# Shaping a minibinder against RidA

A proline stands in a loop near the N-terminus of the target, offering a nonpolar ring and no backbone NH. The target is the enamine deaminase RidA, a YjgF/YER057c/UK114 family protein from Actinomycetota, and the binder is a 72-residue miniprotein. All structures and binding effects described here come from computation, not experiment.

Target sequence: MSRESVDAPGCGHATPIPAASRIGPLLASSVVAPYDVGTREVPADAGEQVANVFRRAGLILAAADAGWADVLRITFFTTGPATRDAIDRVWTEHFPDPESRPARHTQLVTLPAGMEVQCEFLAVLPA

Starting binder: HRRPSPEFVRELERFLEKYRPNMSNRAASIIETIVKELKADGRLSDAAYRELIRLILEVYEANRRAGRSDAQ

Computed backbone of the complex, before any changes:
């Protein structure tokens, strides 16, 4: 199996990394930043930043011929605990079945100016 | 309204080229119009921006369905 870079419109990086990388059924995202899709603008509202992170992750999944049901793990990086309620709301919208949710972990970190949240995800694609 | 980057415009052009065979004429026309407007003005209304994201996802889904039909 060869490694393939996955990119989606509006999800590119300024550095030489793809939006995600895939080997066979395994898809791993690079950092998913809270930009408005297709811009480098970060909204001030943390809830909108969380929405952006999920929106961009959704585009990357779609570009890889994958869906939210294929997501095994999401790791969130936040600047403070206040974003958890926003994450939980969007999380339960995407993963409403408590019997079928990805693994989740949240780390408290320092992020680039204006950012309050980022994520990365791992997905397992159907053959 | 939104100000997408020049990189996004180039990404949309590549997206159009790659997915045109499985894209409806309506979706292609809307995305092509948005690309032309972005090249000319650099701005999108919030409504056009949301519609663009919806269409990109719709195109990915249509491409996935076309792949299944070919496999049958």

That proline is target Pro9, which the binder's first helix covers with Phe8, Glu11 and Phe15. The binder's N-terminal loop follows a target loop beginning at Asp36, while its third helix runs from target Val37 past Leu59 to Asp65. Each variant is compared with the template, the best design so far.

## 1. Phe8Met and Tyr60His

Computed binding goes down sharply. Met8 keeps target Gly10 and Gly38 but loses Pro9, perhaps because a flexible chain covers proline less well than an aromatic ring. His60 stays against target Ala62 and Ala63 and adds a hydrogen bond to the Ala62 backbone. Either substitution could be responsible, and both are dropped.

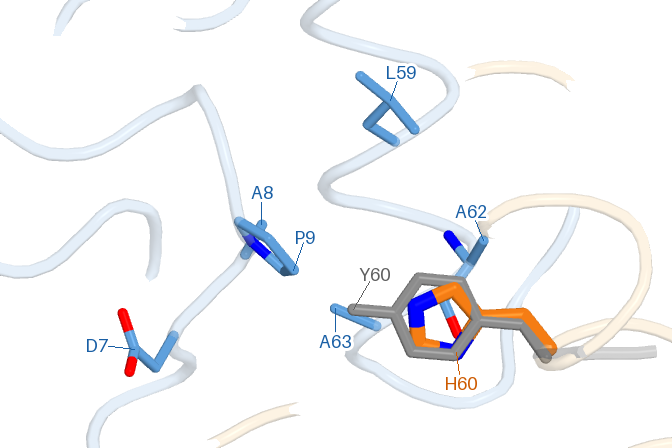
Tyr60His near target Pro9, Ala62 and Ala63, with the old side chain gray, the new one orange and target residues blue. The close-ups each come from a single predicted structure, whose polar contacts are dashed; the text goes by what most predictions agree on, which may be fewer bonds.

## 2. Arg2Tyr and Pro4Asp

This pair is expected to hurt badly. The variant has no reliable docking position, so its contacts cannot be read. Tyrosine cannot reproduce the salt bridge from Arg2 to target Asp36, and aspartate brings negative charge toward an already acidic loop. Both are plausible costs.

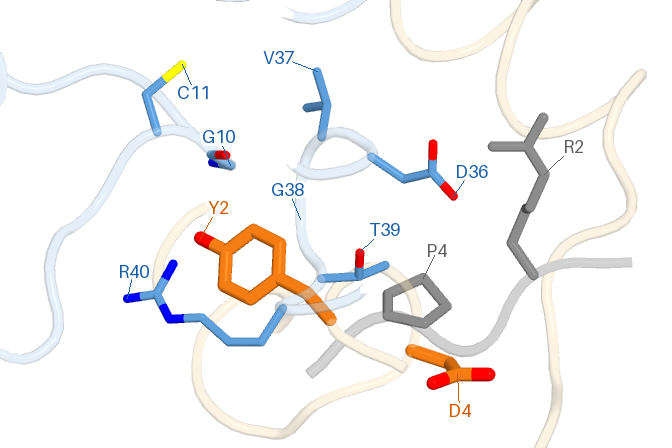
Arg2Tyr and Pro4Asp, overlaid on the template's pose, near target Asp36, Gly38 and Thr39.

## 3. Arg3Leu and Tyr60Met

Affinity is expected to fall. Arg3 only grazes target Thr39 and Glu41, and leucine grazes just Thr39. Met60 keeps target Ala62 and Ala63 and reaches Pro9, but binder Ile56 loses target Leu59. The new contact may come at the expense of the helix's fit.

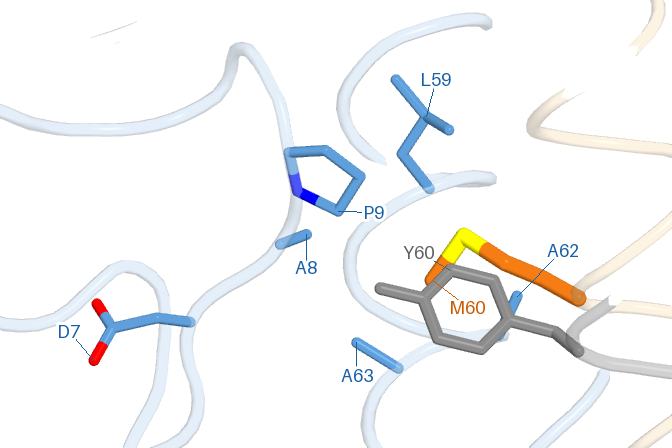
Tyr60Met among target Pro9, Leu59, Ala62 and Ala63.

## 4. Tyr49Arg and Ile53Ala

These substitutions are expected to reduce affinity. Arg49 still touches target Val37 and forms a salt bridge with Asp36, but gives up the tyrosine's hydrogen bond to the Val37 backbone. The short Ala53 retains target Arg55 and loses Val37. Binder Arg2 gains a salt bridge to target Glu41, yet the added charge pairs apparently cannot repay the looser hold on the valine.

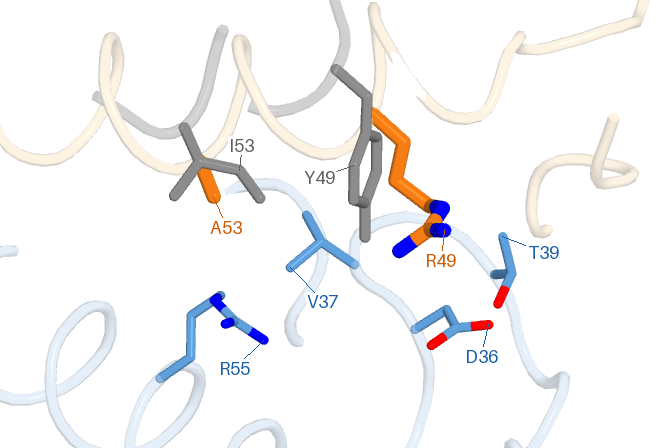
Tyr49Arg and Ile53Ala beside target Asp36, Val37 and Arg55.

## 5. Asp41Lys and Ile53Leu

Computed binding is essentially unchanged. Binder position 41, in the second helix, makes no lasting target contact with either charge. Leu53 keeps target Val37 while releasing Arg55, suggesting that the valine is the more useful partner. The template stays as it is.

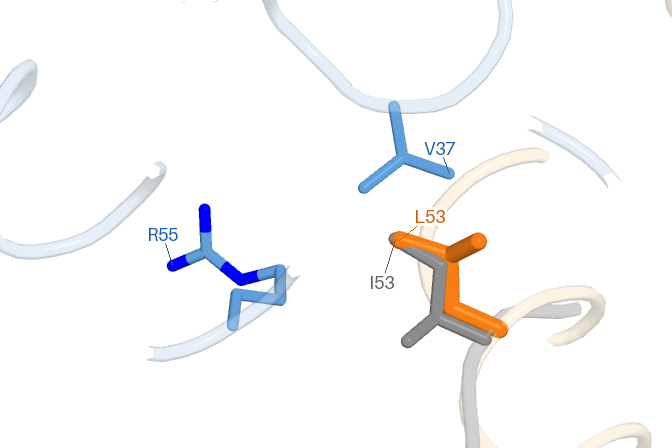
Ile53Leu with target Val37 and Arg55.

## 6. Phe15Ile and Ile56Tyr

Here computed binding drops steeply. In the template, Phe15 rests against target Pro9 and Ile56 against target Leu59; the variant has no dependable pose. Isoleucine may be too short for the first contact, or tyrosine too bulky for the second.

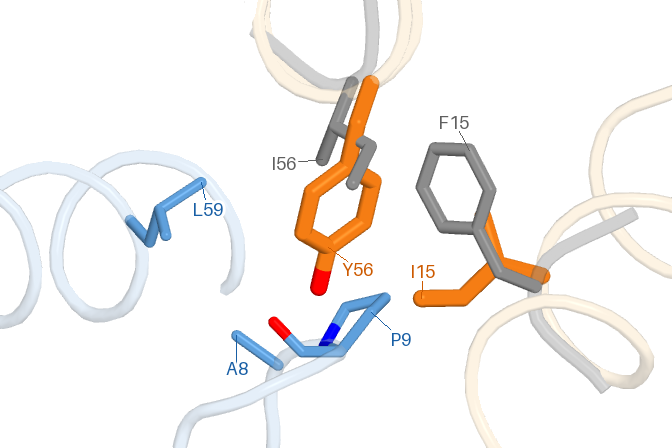
Phe15Ile and Ile56Tyr, superimposed on the template's pose, near target Pro9 and Leu59.

## 7. Glu11Arg and Tyr49Phe

The pair is expected to reduce affinity greatly, and its placement on the target is uncertain. In the template, Glu11 touches target Pro9 and hydrogen bonds to the Gly10 backbone. Arginine cannot accept a hydrogen bond as a carboxylate does, and phenylalanine lacks the hydroxyl Tyr49 offers target Val37. Both backbone anchors may therefore be lost.

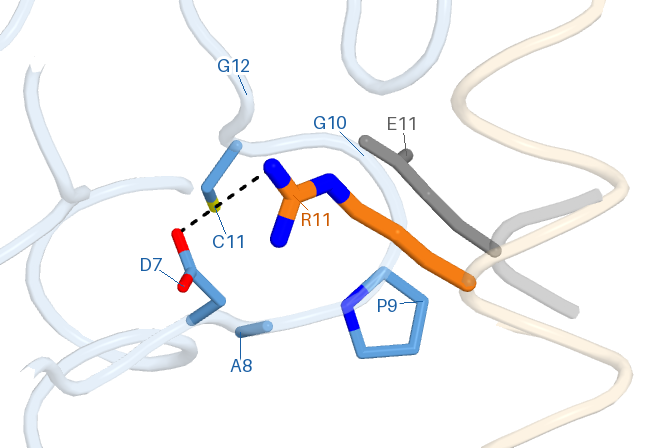
Glu11Arg beside target Pro9, Gly10 and Gly12.

## 8. Phe8Pro and Glu11Lys

Again a large loss of binding is predicted, with no trustworthy pose. Proline removes the ring that spans target Pro9, Gly10 and Gly38, and may distort the binder's first helix. Lysine, like arginine, reverses the charge at position 11, though neither reversal is tested alone.

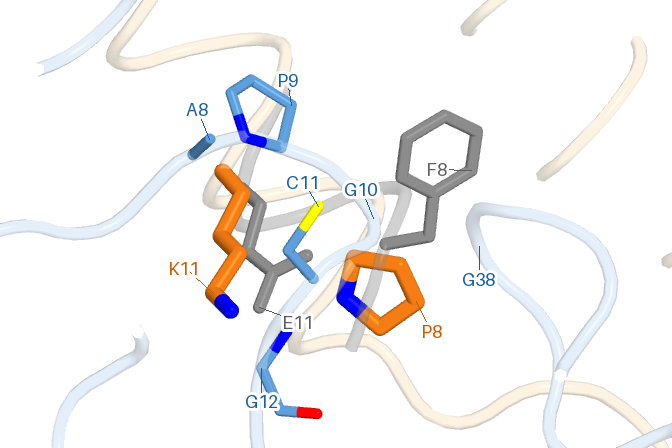
Phe8Pro and Glu11Lys, placed on the template's pose, near target Pro9, Gly10 and Gly38.

## 9. Arg3Lys and Tyr49Phe

These conservative substitutions are expected to hurt. Lys3 remains at the fringe of the interface. Phe49 loses the hydrogen bond and only brushes target Val37, while binder Ile53 and Ile56 lose target Arg55 and Leu59, respectively. The hydroxyl may help seat the whole third helix; a new salt bridge from binder Glu7 to target Arg40 does not rescue the variant.

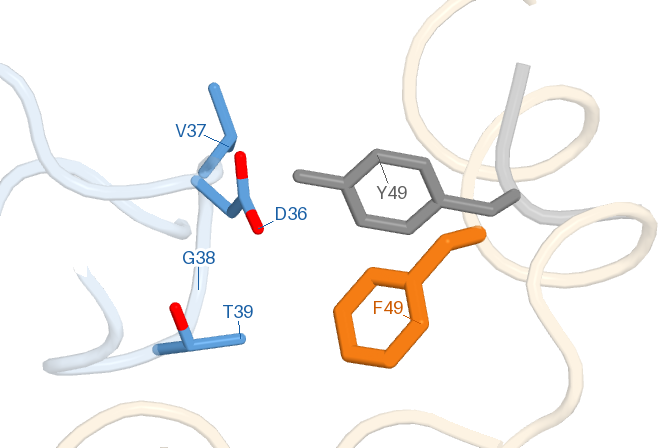
Tyr49Phe beside target Asp36, Val37 and Gly38.

## 10. Ser5Leu and Gly67Lys

Computed binding goes up. Leu5 gives up the serine's side-chain hydrogen bond to target Gly38 but keeps the one between their backbones, and now lies against target Thr39 and Arg40. Where Gly67 made no steady contact, lysine touches target Asp65 and forms a salt bridge with it. Either end of the interface could supply the gain, and both substitutions enter the template.

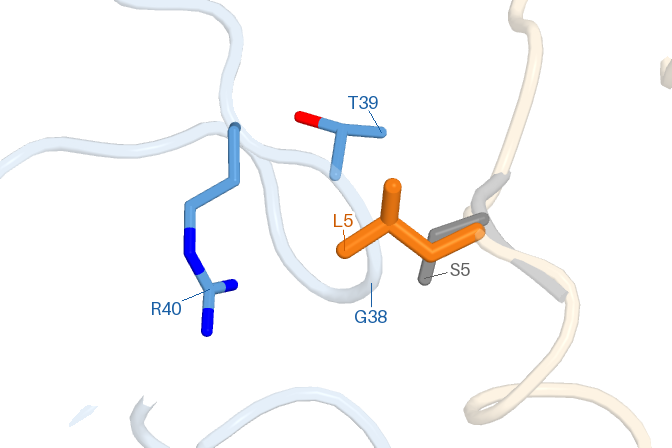
Ser5Leu along target Gly38, Thr39 and Arg40.

## 11. Tyr60Gln and Lys67Arg

Little change in affinity is expected. The binder adopts a different pose, in which Gln60 leaves target Ala62 and Ala63 and Arg67 leaves target Asp65. These contacts do not explain why the prediction holds level. The template is retained.

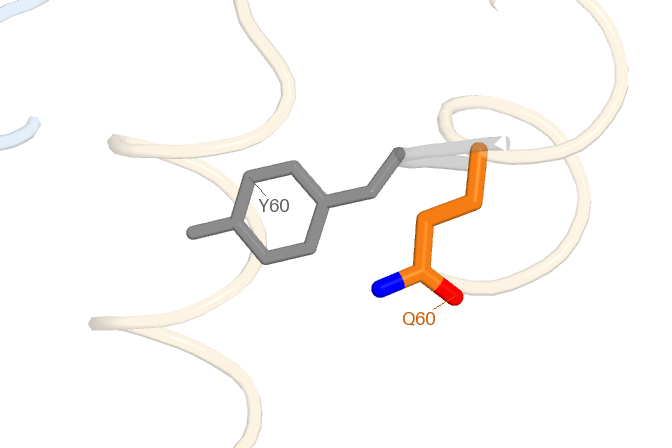
Tyr60Gln with the old binder overlaid on the new pose, and no target residue close enough to draw.

## 12. Tyr49Arg and Ile53Ser

This combination is expected to hurt severely. Arg49 now touches only target Asp36, and Ser53 only target Arg55, so both abandon Val37. As in variant 4, stripping nonpolar cover from that valine is a likely cost, despite new contacts from binder Arg2 and Ile56.

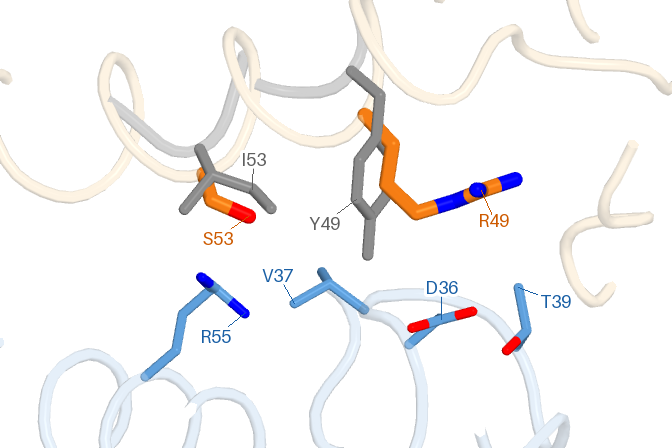
Tyr49Arg and Ile53Ser around target Asp36, Val37 and Arg55.

## 13. Arg3Lys and Phe8Tyr

Computed binding holds steady. Tyr8 preserves the contacts with target Pro9, Gly10 and Gly38 and adds Val37, consistent with an aromatic ring suiting this spot. Lys3 merely skims target Thr39, and binder Lys67 sits less closely against target Asp65. Neither substitution is kept.

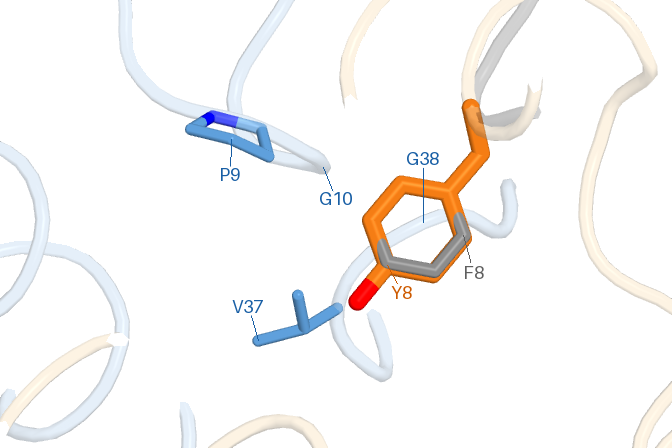
Phe8Tyr against target Pro9, Gly10, Val37 and Gly38.

## 14. Tyr49Met and Lys67Met

Computed binding goes down. Met49 loses target Asp36 and the backbone hydrogen bond, keeping only a faint touch on Val37. Met67 still reaches target Asp65 but has no charge for a salt bridge. Each removes a polar interaction, so either may contribute.

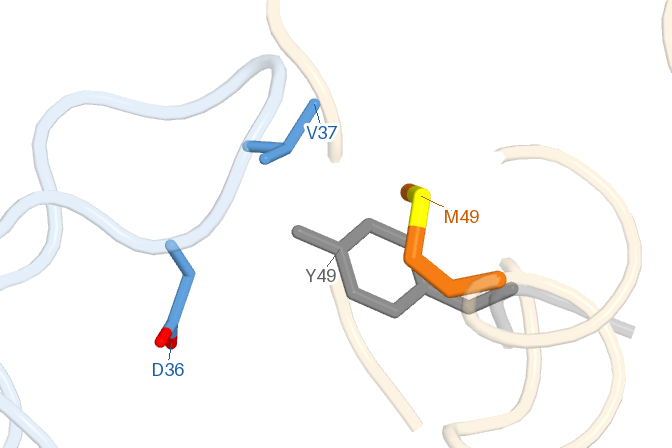
Tyr49Met near target Asp36 and Val37.

## 15. Ile53Glu and Tyr60Phe

A much lower affinity is expected. Glu53 keeps target Val37 and forms a salt bridge with Arg55, while Phe60 adds target Ala8 and Pro9 to its alanine contacts. The contacts thus look richer and do not readily explain the loss. One possibility is the cost of pulling a carboxylate out of water beside a valine.

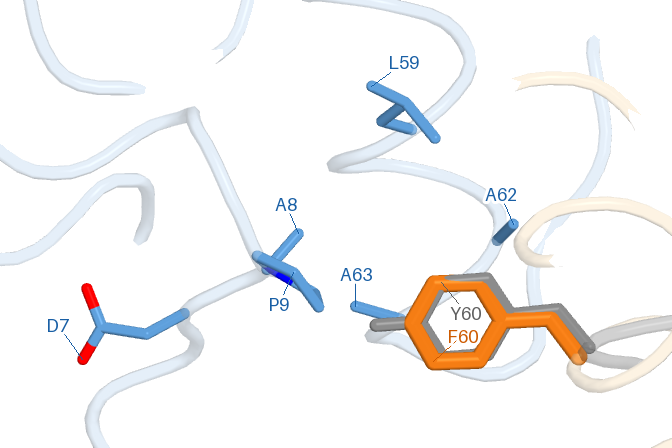
Tyr60Phe among target Ala8, Pro9, Ala62 and Ala63.

## 16. Pro4Phe and Leu38Ile

Together these are expected to enhance affinity. Pro4 hardly meets target Gly38 and Thr39, whereas phenylalanine lies against both, plausibly because glycine leaves room for a ring. Binder Arg3 gains a backbone hydrogen bond to target Glu41, and Arg2 settles against target Asp36. Binder position 38 stays out of steady contact, though an indirect effect cannot be excluded. Both substitutions are carried forward.

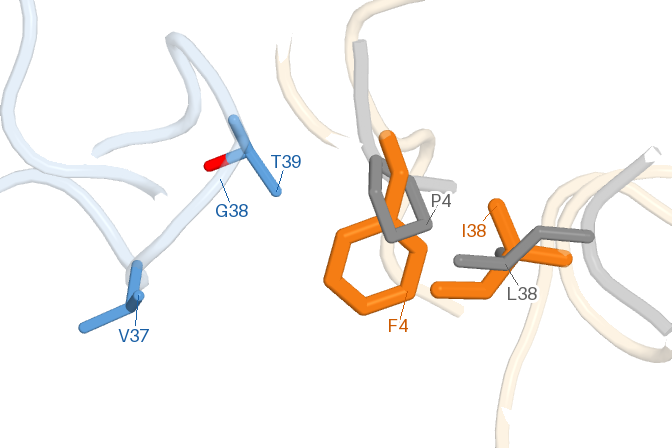
Pro4Phe and Leu38Ile, shown with target Val37, Gly38 and Thr39.

## The final design

Variant 16 is the best overall, carrying Pro4Phe, Ser5Leu, Leu38Ile and Gly67Lys. Its interface is modelled with confidence, and its predicted binding is far better than that of the starting binder.

Final binder: HRRFLPEFVRELERFLEKYRPNMSNRAASIIETIVKEIKADGRLSDAAYRELIRLILEVYEANRRAKRSDAQ

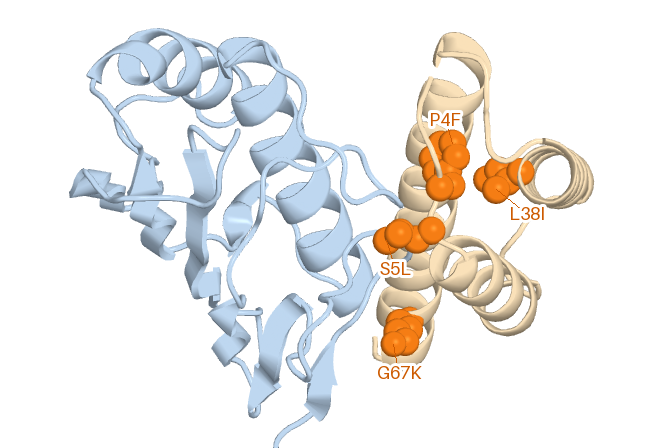
The final complex, with the target pale blue, the binder pale orange and side chains that differ from the start as orange spheres.

## What this target wants

Because substitutions come in pairs, these preferences are inferences. The predictions favor large nonpolar side chains at binder positions 4 and 5, covering target Gly38 to Arg40, with Arg2 paired to target Asp36. Around target Pro9, they favor aromatic rings at binder positions 8 and 15 and glutamate at 11.

In the binder's third helix, they favor Tyr49 with its hydroxyl and isoleucine or leucine at 53, both against target Val37. Binder Ile56 and Leu57 cover target Leu59, and Arg64 and Lys67 complement target Asp70 and Asp65. Binder Tyr60 is a reasonable choice over the target's alanines, although glutamine is tolerated in another pose.

The predictions argue against proline at binder position 8, positive charge at 11, replacing Tyr49, and small or charged residues at 53. Above all, avoid trading nonpolar cover or backbone hydrogen bonds around target Pro9 and Val37 for extra salt bridges.